# An antibody Fv against a DUF2000 domain-containing protein

The starting design is an antibody Fv that sits against helices and an adjoining loop of its target, a DUF2000 domain-containing protein from Bacillota.

Target: MNCTDKKCVIIIDKELPLGLIANTSAILGCTLGKSIGSIVGEDVSDIGNFPHKGIVKIPIPILSSTKNKIRDLYTIVKEKYSKEITIIDFNDIAQKCKIYDDYIQRLSCTDSSELNYLGICLYGSKKTITSLTGSLPTLK

Starting design: VH: QVQLVQSGAEVKKPGASVKVSCKAFGYTDDRTYVHWVRQAPGQGLEWVGWIYPKLGLTNYAQKFQGRVTMTRDTSISTAYMELSRLRSDDTAVYYCARRGDGGRGIGIWGQGTMVTVSS VL: DIQMTQSPSSVSASVGDRVTIACRASESIYIALNWYQQRPGKAPQLLIYAANELASGVPSRFSGSGSGTDFTLTINSLQPEDFATYYCQQKYNSKLTFGGGTKLEIK

Here is the predicted structure of the unmutated complex.
């Protein structure tokens, strides 16, 4: 498998307050780092021999959208592209739960079509991700 | 709340096609799956497929691939299921169904449409 | 695909009896299991969701249990209106997979 055929994007609800946008992106990034092996590089020393923790090896553009469009995109990927795209979400149940066990219970009783997604992360086929997300503007 | 009303019973000959409609009344959301489930006389429930009306996405059970087409007209809140090349074993009640609120399984069902295929 | 196996296929019982119906999934579905009641000539009606949660308006004589692959519907003290066919159904994915059904008949 050729690494140049892969792409990663984060898509955020632009109507969120800035703090939630930042928090959502951080949480999606943490899950991405765990879910995709070797996406984080090795530690790097500066000229004074102080080590800096490794960071992601690839660009992760952050695109903006709306909650209904993010839900539509989640549904498309889930139903049609789940074998070639890894999808990670941060949803409103996750945002409201303070304890992970509570999140497990509440999510288990909720259908994905009823979730409000604060953001999603897509990793996988560059062609497919570009086709699905190419019309979305960069968050600015 | 939401009600699903289906078109009336149909009698067809083998080889014909049938198109069943399912109209939603009340507050409707075109961002939810509309499932089609059939039940032959004296038999269990059999999933035919679904349509996601907002996007026009469909998914059909393998048994029906090539013979079923699901469409919709979102302007009148109506989903359609068309089954072609009918056989006598396609005789069944055909239901449209969608899930209710809060992830509560498939809680909203149409009244059913009897399709009889006989020579 | 996930397959759902229901047993028994039919049960004869009397008013007041306790009946237990089993449902088994071919792979773990956690608690994503629903139960439906279907009376003759009617569409199915949701009884239980999330393995053990009663749907609105369902009498407390109905209960569900189980997780993973093995699930049970129990009806305590059968009433005349409970003679119907019962189906389990997995909610793990968007495809609907029903068990074969259990017909509950008056003895």
């Amino acid at each position: 498998m050729n690494c140049t055929d892969k792409k990663c994007v984060i898509i955020i609800d632009k109507e969120l307050p800035l703090g939630l946008i930042a928090n959502t992106s951080a949480i999606l990034g943490c899950t991405l780092g765990k879910s995709i092996g070797s996406i984080v590089g090795e530690d790097v020393s500066d000229i004074g021999n102080f080590p800096h923790k490794g960071i992601v090896k690839i660009p992760i553009p952050i695109l903006s959208s709306t909650k209904n469009k993010i839900r539509d995109l989640y549904t498309i990927v889930k139903e049609k592209y789940s074998k070639e795209i890894t999808i990670i979400d941060f949803n409103d149940i996750a945002q409201k739960c303070k304890i992970y066990d509570d999140y497990i219970q509440r999510l288990s009783c909720t259908d994905s079509s009823e979730l409000n997604y604060l953001g999603i992360c897509l990793y996988g086929s560059k062609k497919t991700i570009t086709s699905l997300t190419g019309s979305l503007p960069t968050l600015k | 709340q939401v009600q699903l009303v289906q078109s009336g019973a149909e009698v067809k000959k083998p080889g014909a096609s049938v198109k069943v409609s399912c109209k939603a009344f009340g507050y409707t959301d075109d961002r939810t799956y509309v499932h089609w489930v059939r039940q032959a006389p004296g038999q269990g429930l059999e999933w035919v497929g679904w349509i996601y009306p907002k996007l026009g996405l469909t998914n059909y059970a393998q048994k029906f691939q090539g013979r079923v087409t699901m469409t919709r007209d979102t302007s009148i809140s109506t989903a359609y299921m068309e089954l072609s090349r009918l056989r006598s074993d396609d005789t069944a009640v055909y239901y449209c169904a969608r899930r209710g609120d809060g992830g509560r399984g498939i809680g909203i069902w149409g009244q059913g449409t009897m399709v009889t295929v006989s020579s | 695909d996930i397959q759902m196996t229901q047993s028994p296929s039919s049960v004869s019982a009397s008013v007041g009896d306790r009946v237990t119906i089993a449902c088994r999934a071919s792979e773990s579905i956690y608690i994503a299991l629903n139960w439906y009641q279907q009376r003759p000539g009617k569409a199915p009606q949701l009884l239980i969701y999330a393995a053990n949660e009663l749907a609105s308006g369902v009498p407390s004589r109905f209960s569900g249990s189980g997780s993973g692959t093995d699930f049970t519907l129990t009806i305590n003290s059968l009433q005349p209106e409970d003679f119907a066919t019962y189906y389990c159904q997995q909610k793990y994915n968007s495809k609907l997979t029903f068990g074969g059904g259990t017909k509950l008949e008056i003895k």

Numbering runs sequentially along each chain, and binder residues are marked heavy or light. CDR-H1 and CDR-H2 lie along the target helix spanning N68 to K80, meeting its acidic D72 and E79. CDR-H3 reaches target D111, S113 and E114, while the light chain touches target E79 and S108.

All structures and binding effects here come from computational prediction, not laboratory measurement. Each design makes replacements in the template, meaning the best design so far.

## CDR-H2 and its neighbours along the helix

Q: Heavy L55 rests against target D72 and I76, and light K91 grazes target D111. What are heavy L55I and light K91E likely to do to binding?

A: Likely diminish it, so the template stays. The model cannot place this design reliably, which leaves no contacts to show which replacement is responsible.

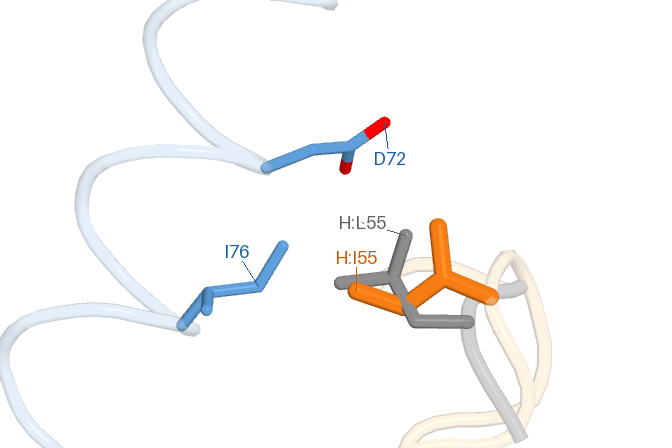
Heavy L55I beside target D72 and I76, with the old side chain gray, the new one orange and target residues blue. Dashes in these pictures mark polar contacts in a single prediction; some don't hold up in repeat predictions, and the text doesn't count them.

Q: Heavy T32 brushes target S113, heavy K54 brushes target D72, and heavy R104 has no lasting contact. Would you expect heavy T32R, K54S and R104K to loosen the binder's hold?

A: No, the predicted hold is about the same, and the template stays. Heavy R32 forms a salt bridge with target E114, and heavy S54 and Y52 hydrogen-bond to target D72. Heavy Y33 gains contact with target T75, but heavy L55 leaves target I76, possibly offsetting the gains.

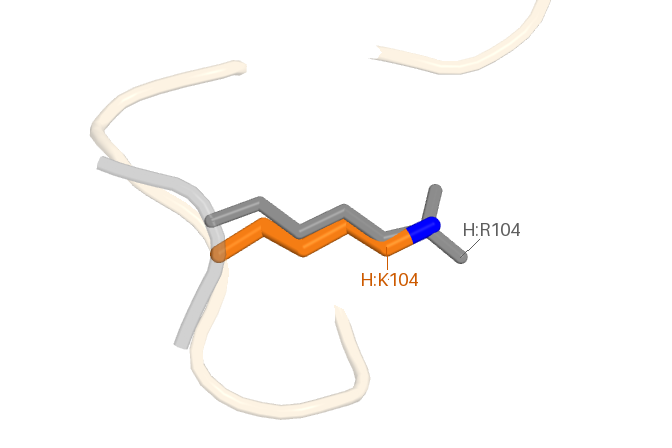
Heavy R104K, with no target residue near enough to draw.

Q: Heavy L55 lies against target D72 and I76, and light S94 hydrogen-bonds to target E79. Would heavy L55Y with light S94H be a gain or a loss for binding?

A: A large predicted loss, and neither is kept. No dependable binding arrangement emerges. Both replacements bring bulky rings that may crowd the helix, though their effects cannot be separated.

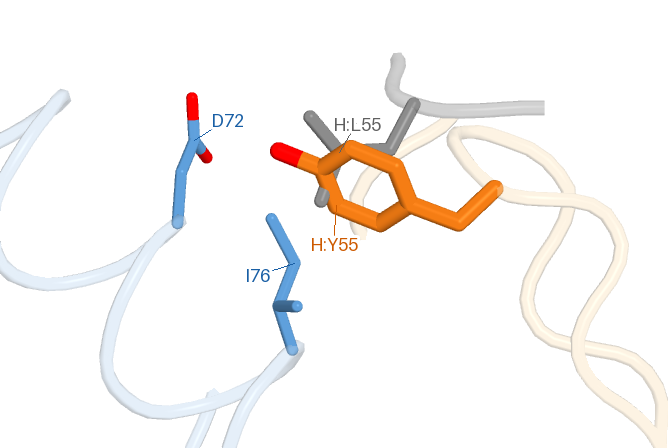
Heavy L55Y beside target D72 and I76.

Q: Heavy R31 touches target N68 and salt-bridges target D72, heavy L55 meets target D72 and I76, and light K91 grazes target D111. What are heavy R31Y, heavy L55I and light K91E likely to do to binding?

A: Likely diminish it greatly, so the template stays. The binder's placement is uncertain. Removing the arginine's charge may compound the trouble that the other two replacements already show as a pair.

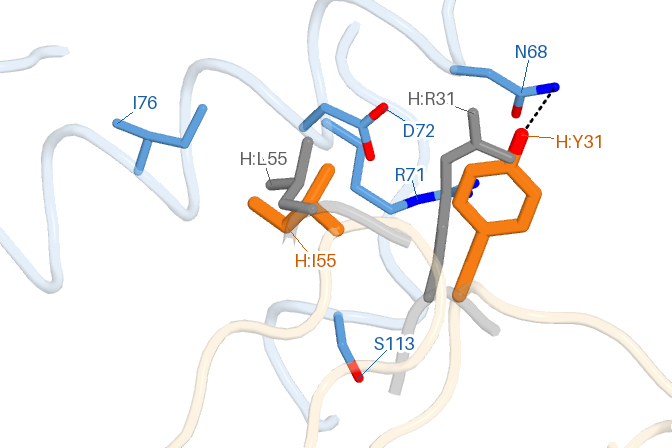
Heavy R31Y and L55I with target N68, R71, D72, I76 and S113.

Q: Heavy K54 only just reaches target D72, while heavy L55 covers target D72 and I76. Would you expect heavy K54S and L55V to loosen the hold?

A: No, they are predicted to tighten it, and this becomes the template. Heavy S54 hydrogen-bonds to target D72, and heavy V55 keeps the leucine's contacts. Heavy T32 gains a hydrogen bond to target S113, while heavy Y33 meets target T75 and bonds to target K78. Shorter side chains may let the loop settle better, but neither replacement is tested alone.

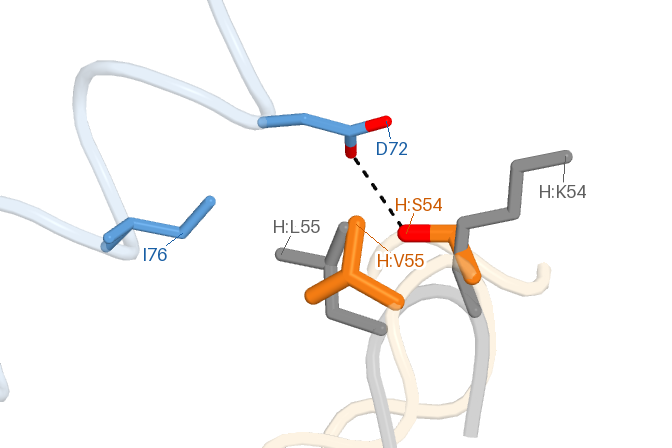
Heavy L55V and K54S beside target D72 and I76.

Q: Heavy Y52 hydrogen-bonds to target D72 and leans on target T75, heavy L57 touches target E79, and the heavy G102 backbone bonds to target E114. Would heavy Y52H, L57Y and G102A be a gain or a loss?

A: A large computed loss, and all are dropped. The model finds no convincing fit. Histidine may fall short of the tyrosine's contacts, or added bulk at the other sites may interfere.

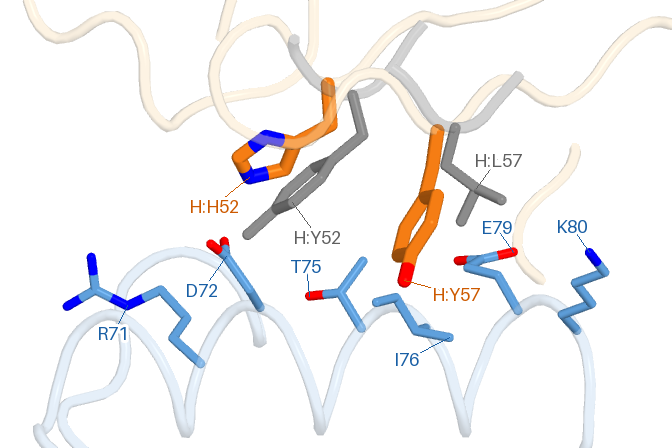
Heavy Y52H and L57Y laid onto the template's pose, near target D72, T75, I76, E79 and K80.

## CDR-H1 and the light chain

Q: Heavy R31 touches target N68 and pairs with target D72, light E53 has no stable contact, and light S94 hydrogen-bonds to target E79. What are heavy R31Y, light E53S and light S94R likely to do to binding?

A: Likely almost nothing, so the template stays. Heavy Y31 lies against target N68, R71 and D72 without a salt bridge, while light R94 forms one with target E79. Heavy Y33 loses its bond to target K78. These changes may roughly cancel.

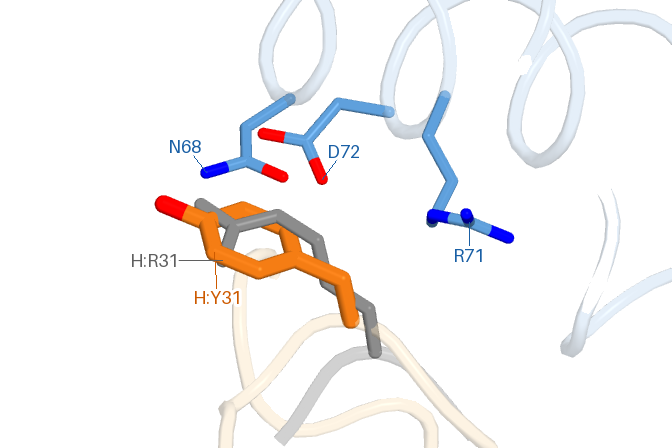
Heavy R31Y beside target N68, R71 and D72.

Q: In this template, light K91 forms a salt bridge with target D111. Would you expect light K91E alone to loosen the hold?

A: No, the modelled hold tightens, and the replacement is carried forward. Light E91 makes no lasting target contact, but heavy R99 takes over the bridge to target D111. Heavy L57 gains contact with target I76 and the heavy T58 backbone bonds to target K80, while heavy T32, Y33 and R99 give up some contacts.

The glutamate probably acts indirectly, perhaps by repositioning heavy R99. Its earlier poor showings come alongside heavy L55I and on a different template, so a combination can conceal a useful replacement.

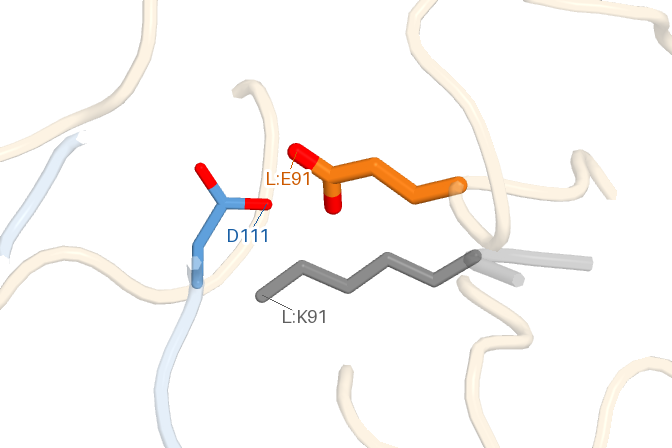
Light K91E beside target D111.

Q: Heavy T32, heavy V34 and light E53 now have no consistent target contacts. Would heavy T32R, heavy V34I and light E53S be a gain or a loss?

A: A predicted gain, and all three join the template. Heavy R32 lies against target E114 and salt-bridges it, despite nearing the positive target R71. The other two still make no steady contact. The bridge may help, but it also appears in an earlier design with no net gain, so it cannot take sole credit.

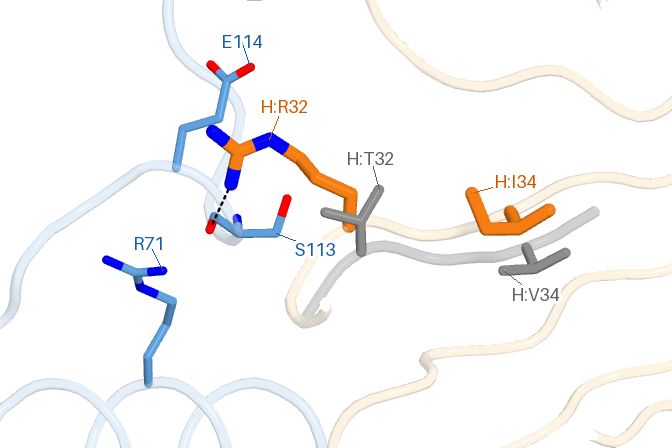
Heavy T32R and V34I with target R71, S113 and E114.

Q: Heavy R31 runs along target N68, R71 and D72, bonding to the backbone of the first and salt-bridging the last. Light Y92 has no regular contact. What are heavy R31H and light Y92F likely to do to binding?

A: Likely diminish it, and neither is kept. Heavy H31 touches target N68 and hydrogen-bonds to target D72, while light F92 stays unengaged. Losing the arginine's interactions probably outweighs new packing by heavy Y33, heavy R99 and light Y30.

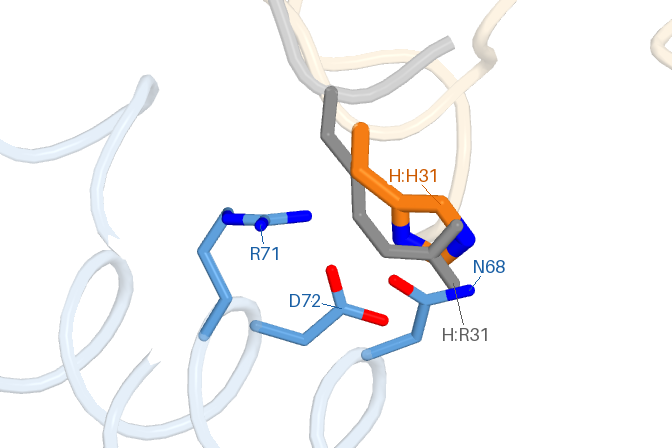
Heavy R31H beside target N68, R71 and D72.

## The tyrosines facing the helix

Q: Heavy R31 grips target N68, R71 and D72, heavy Y52 engages target D72 and T75, and heavy G102 skims target C109 and E114. Would you expect heavy R31N, Y52N and G102E to loosen the hold?

A: Yes, the predicted hold loosens sharply, and the template stays. No trustworthy placement is found. The asparagines plausibly sacrifice charge and packing around target D72, and the glutamate may repel target E114.

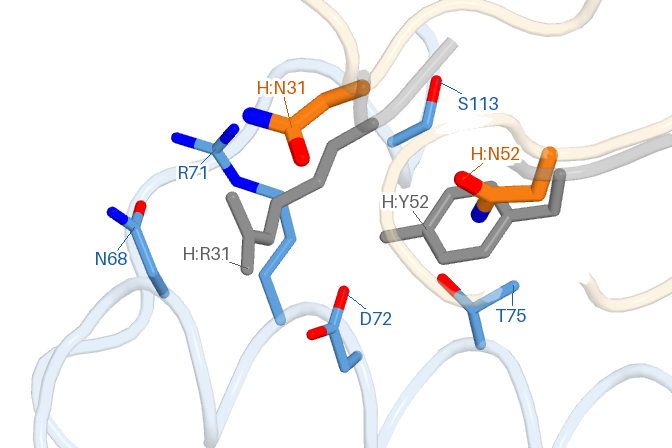
Heavy R31N and Y52N laid onto the template's pose, near target N68, R71, D72, T75 and S113.

Q: Heavy Y52 covers target D72 and T75, hydrogen-bonding to the former, and heavy N59 scarcely reaches target E79. Would heavy Y52K and N59R be a gain or a loss?

A: A large predicted loss, so both are dropped. The model cannot settle on a complex. Positive charges look suited to these acidic neighbours, but may be no substitute for the tyrosine's flat ring and hydroxyl. The arginine could also crowd the site.

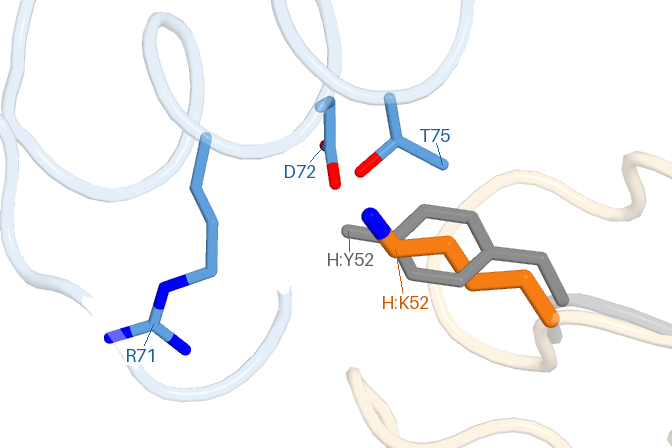
Heavy Y52K laid onto the template's pose, near target R71, D72 and T75.

Q: Heavy Y33 touches target T75 and hydrogen-bonds to target E79, heavy L57 spans target I76, E79 and K80, and the heavy T58 backbone bonds to target K80. What are heavy Y33F, L57V and T58D likely to do to binding?

A: Likely diminish it greatly, leaving the template unchanged. With the binder's position unresolved, explanations are tentative: phenylalanine lacks the hydroxyl for target E79, and valine may be too short to cover the leucine's patch.

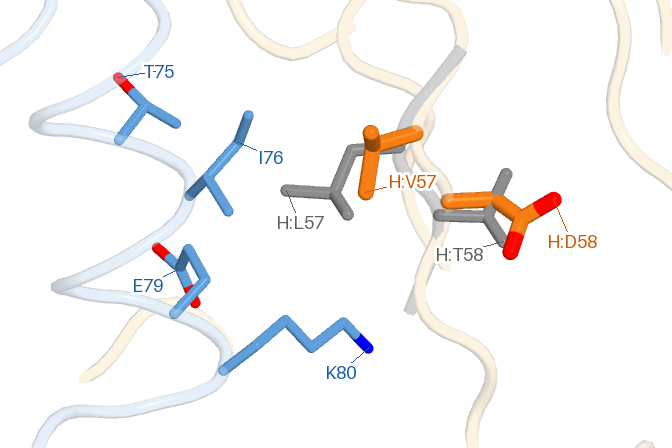
Heavy L57V and T58D laid onto the template's pose, near target T75, I76, E79 and K80.

## CDR-H3, CDR-H1 and the acidic patches

Q: Heavy R104, heavy I106 and light A55 all lack steady contact with the target. Would you expect heavy R104K, heavy I106T and light A55D to loosen the hold?

A: No, the computed hold tightens, and this becomes the template. The new residues do not engage the target either. Heavy R99 moves its salt bridge from target D111 to E114 and bonds to the target C109 backbone, while heavy Y33 meets target S113. Heavy R32 loses its bridge, and heavy L57 leaves target I76. The benefit seems indirect, perhaps through the shape of CDR-H3, and cannot be assigned to one replacement.

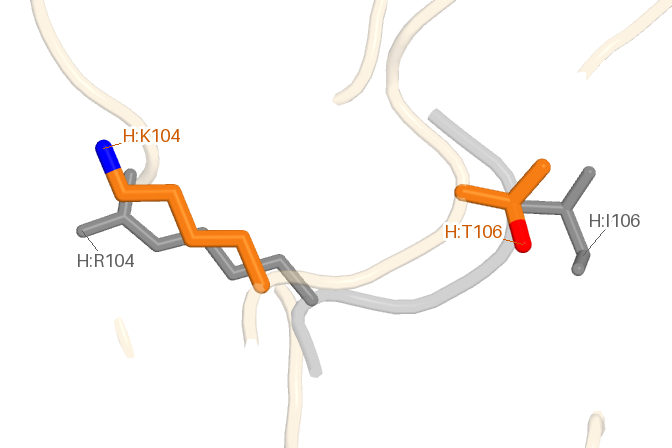
Heavy R104K and I106T, with no target residue near enough to draw.

Q: Heavy R31 still bonds to the target N68 backbone, lies along target R71 and salt-bridges target D72. Would heavy R31H alone be a gain or a loss?

A: A predicted loss, so arginine stays. Heavy H31 touches target N68 and R71 and hydrogen-bonds to target D72, but the salt bridge and backbone bond disappear, as does a bridge between heavy D29 and target R71. Heavy R32 regains its bridge to target E114, apparently too little to compensate. Histidine probably lacks the reach and charge that suit this site.

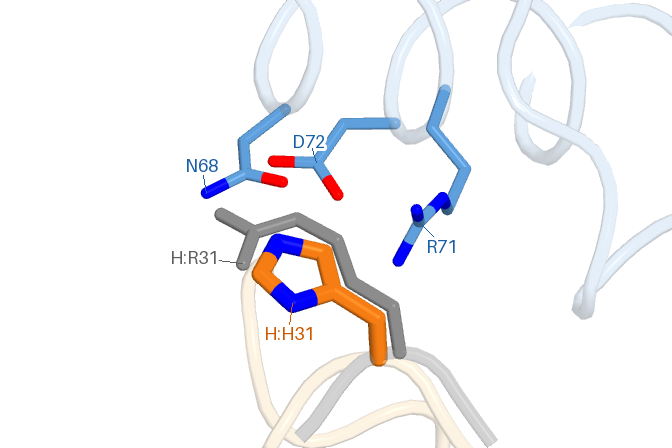
Heavy R31H with target N68, R71 and D72.

## What this target wants

The best design combines heavy T32R, V34I, K54S, L55V, R104K and I106T with light E53S, A55D and K91E. It is predicted to bind far better than the starting design, with a confidently modelled interface.

Final design: VH: QVQLVQSGAEVKKPGASVKVSCKAFGYTDDRRYIHWVRQAPGQGLEWVGWIYPSVGLTNYAQKFQGRVTMTRDTSISTAYMELSRLRSDDTAVYYCARRGDGGKGTGIWGQGTMVTVSS VL: DIQMTQSPSSVSASVGDRVTIACRASESIYIALNWYQQRPGKAPQLLIYAANSLDSGVPSRFSGSGSGTDFTLTINSLQPEDFATYYCQQEYNSKLTFGGGTKLEIK

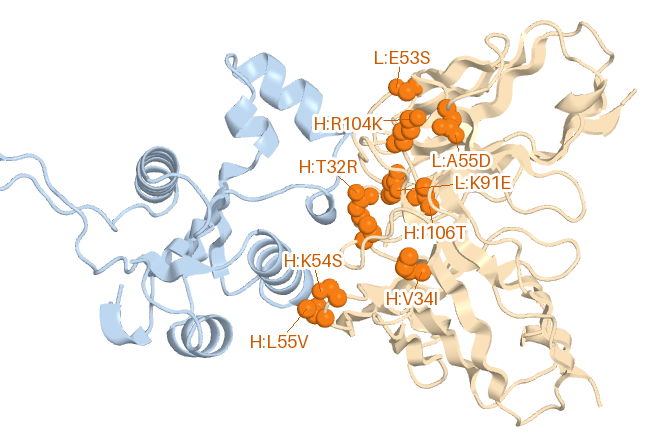
The whole final complex, with the target pale blue, the binder pale orange and side chains that differ from the start as orange spheres.

The predictions favor a heavy chain that surrounds target D72: a long, positive arginine at heavy 31, tyrosine at heavy 52, and the compact pair of serine and valine at heavy 54 and 55. Around target T75 and E79, they favor retaining the aromatic heavy Y33 and hydrophobic heavy L57, alongside the untested heavy W50. The evidence for heavy 33, 52 and 57 comes only from combined replacements.

At target C109 to E114, the favored designs present arginines at heavy 32 and 99. Glutamate at light 91 helps without steady target contact, so supporting positions deserve attention too.

The predictions disfavor histidine at heavy 31, and tyrosine there breaks even only in a design that adds a salt bridge elsewhere. They also disfavor the combinations that put isoleucine or tyrosine at heavy 55 or remove heavy Y33 or Y52, even when the newcomer offers a complementary charge.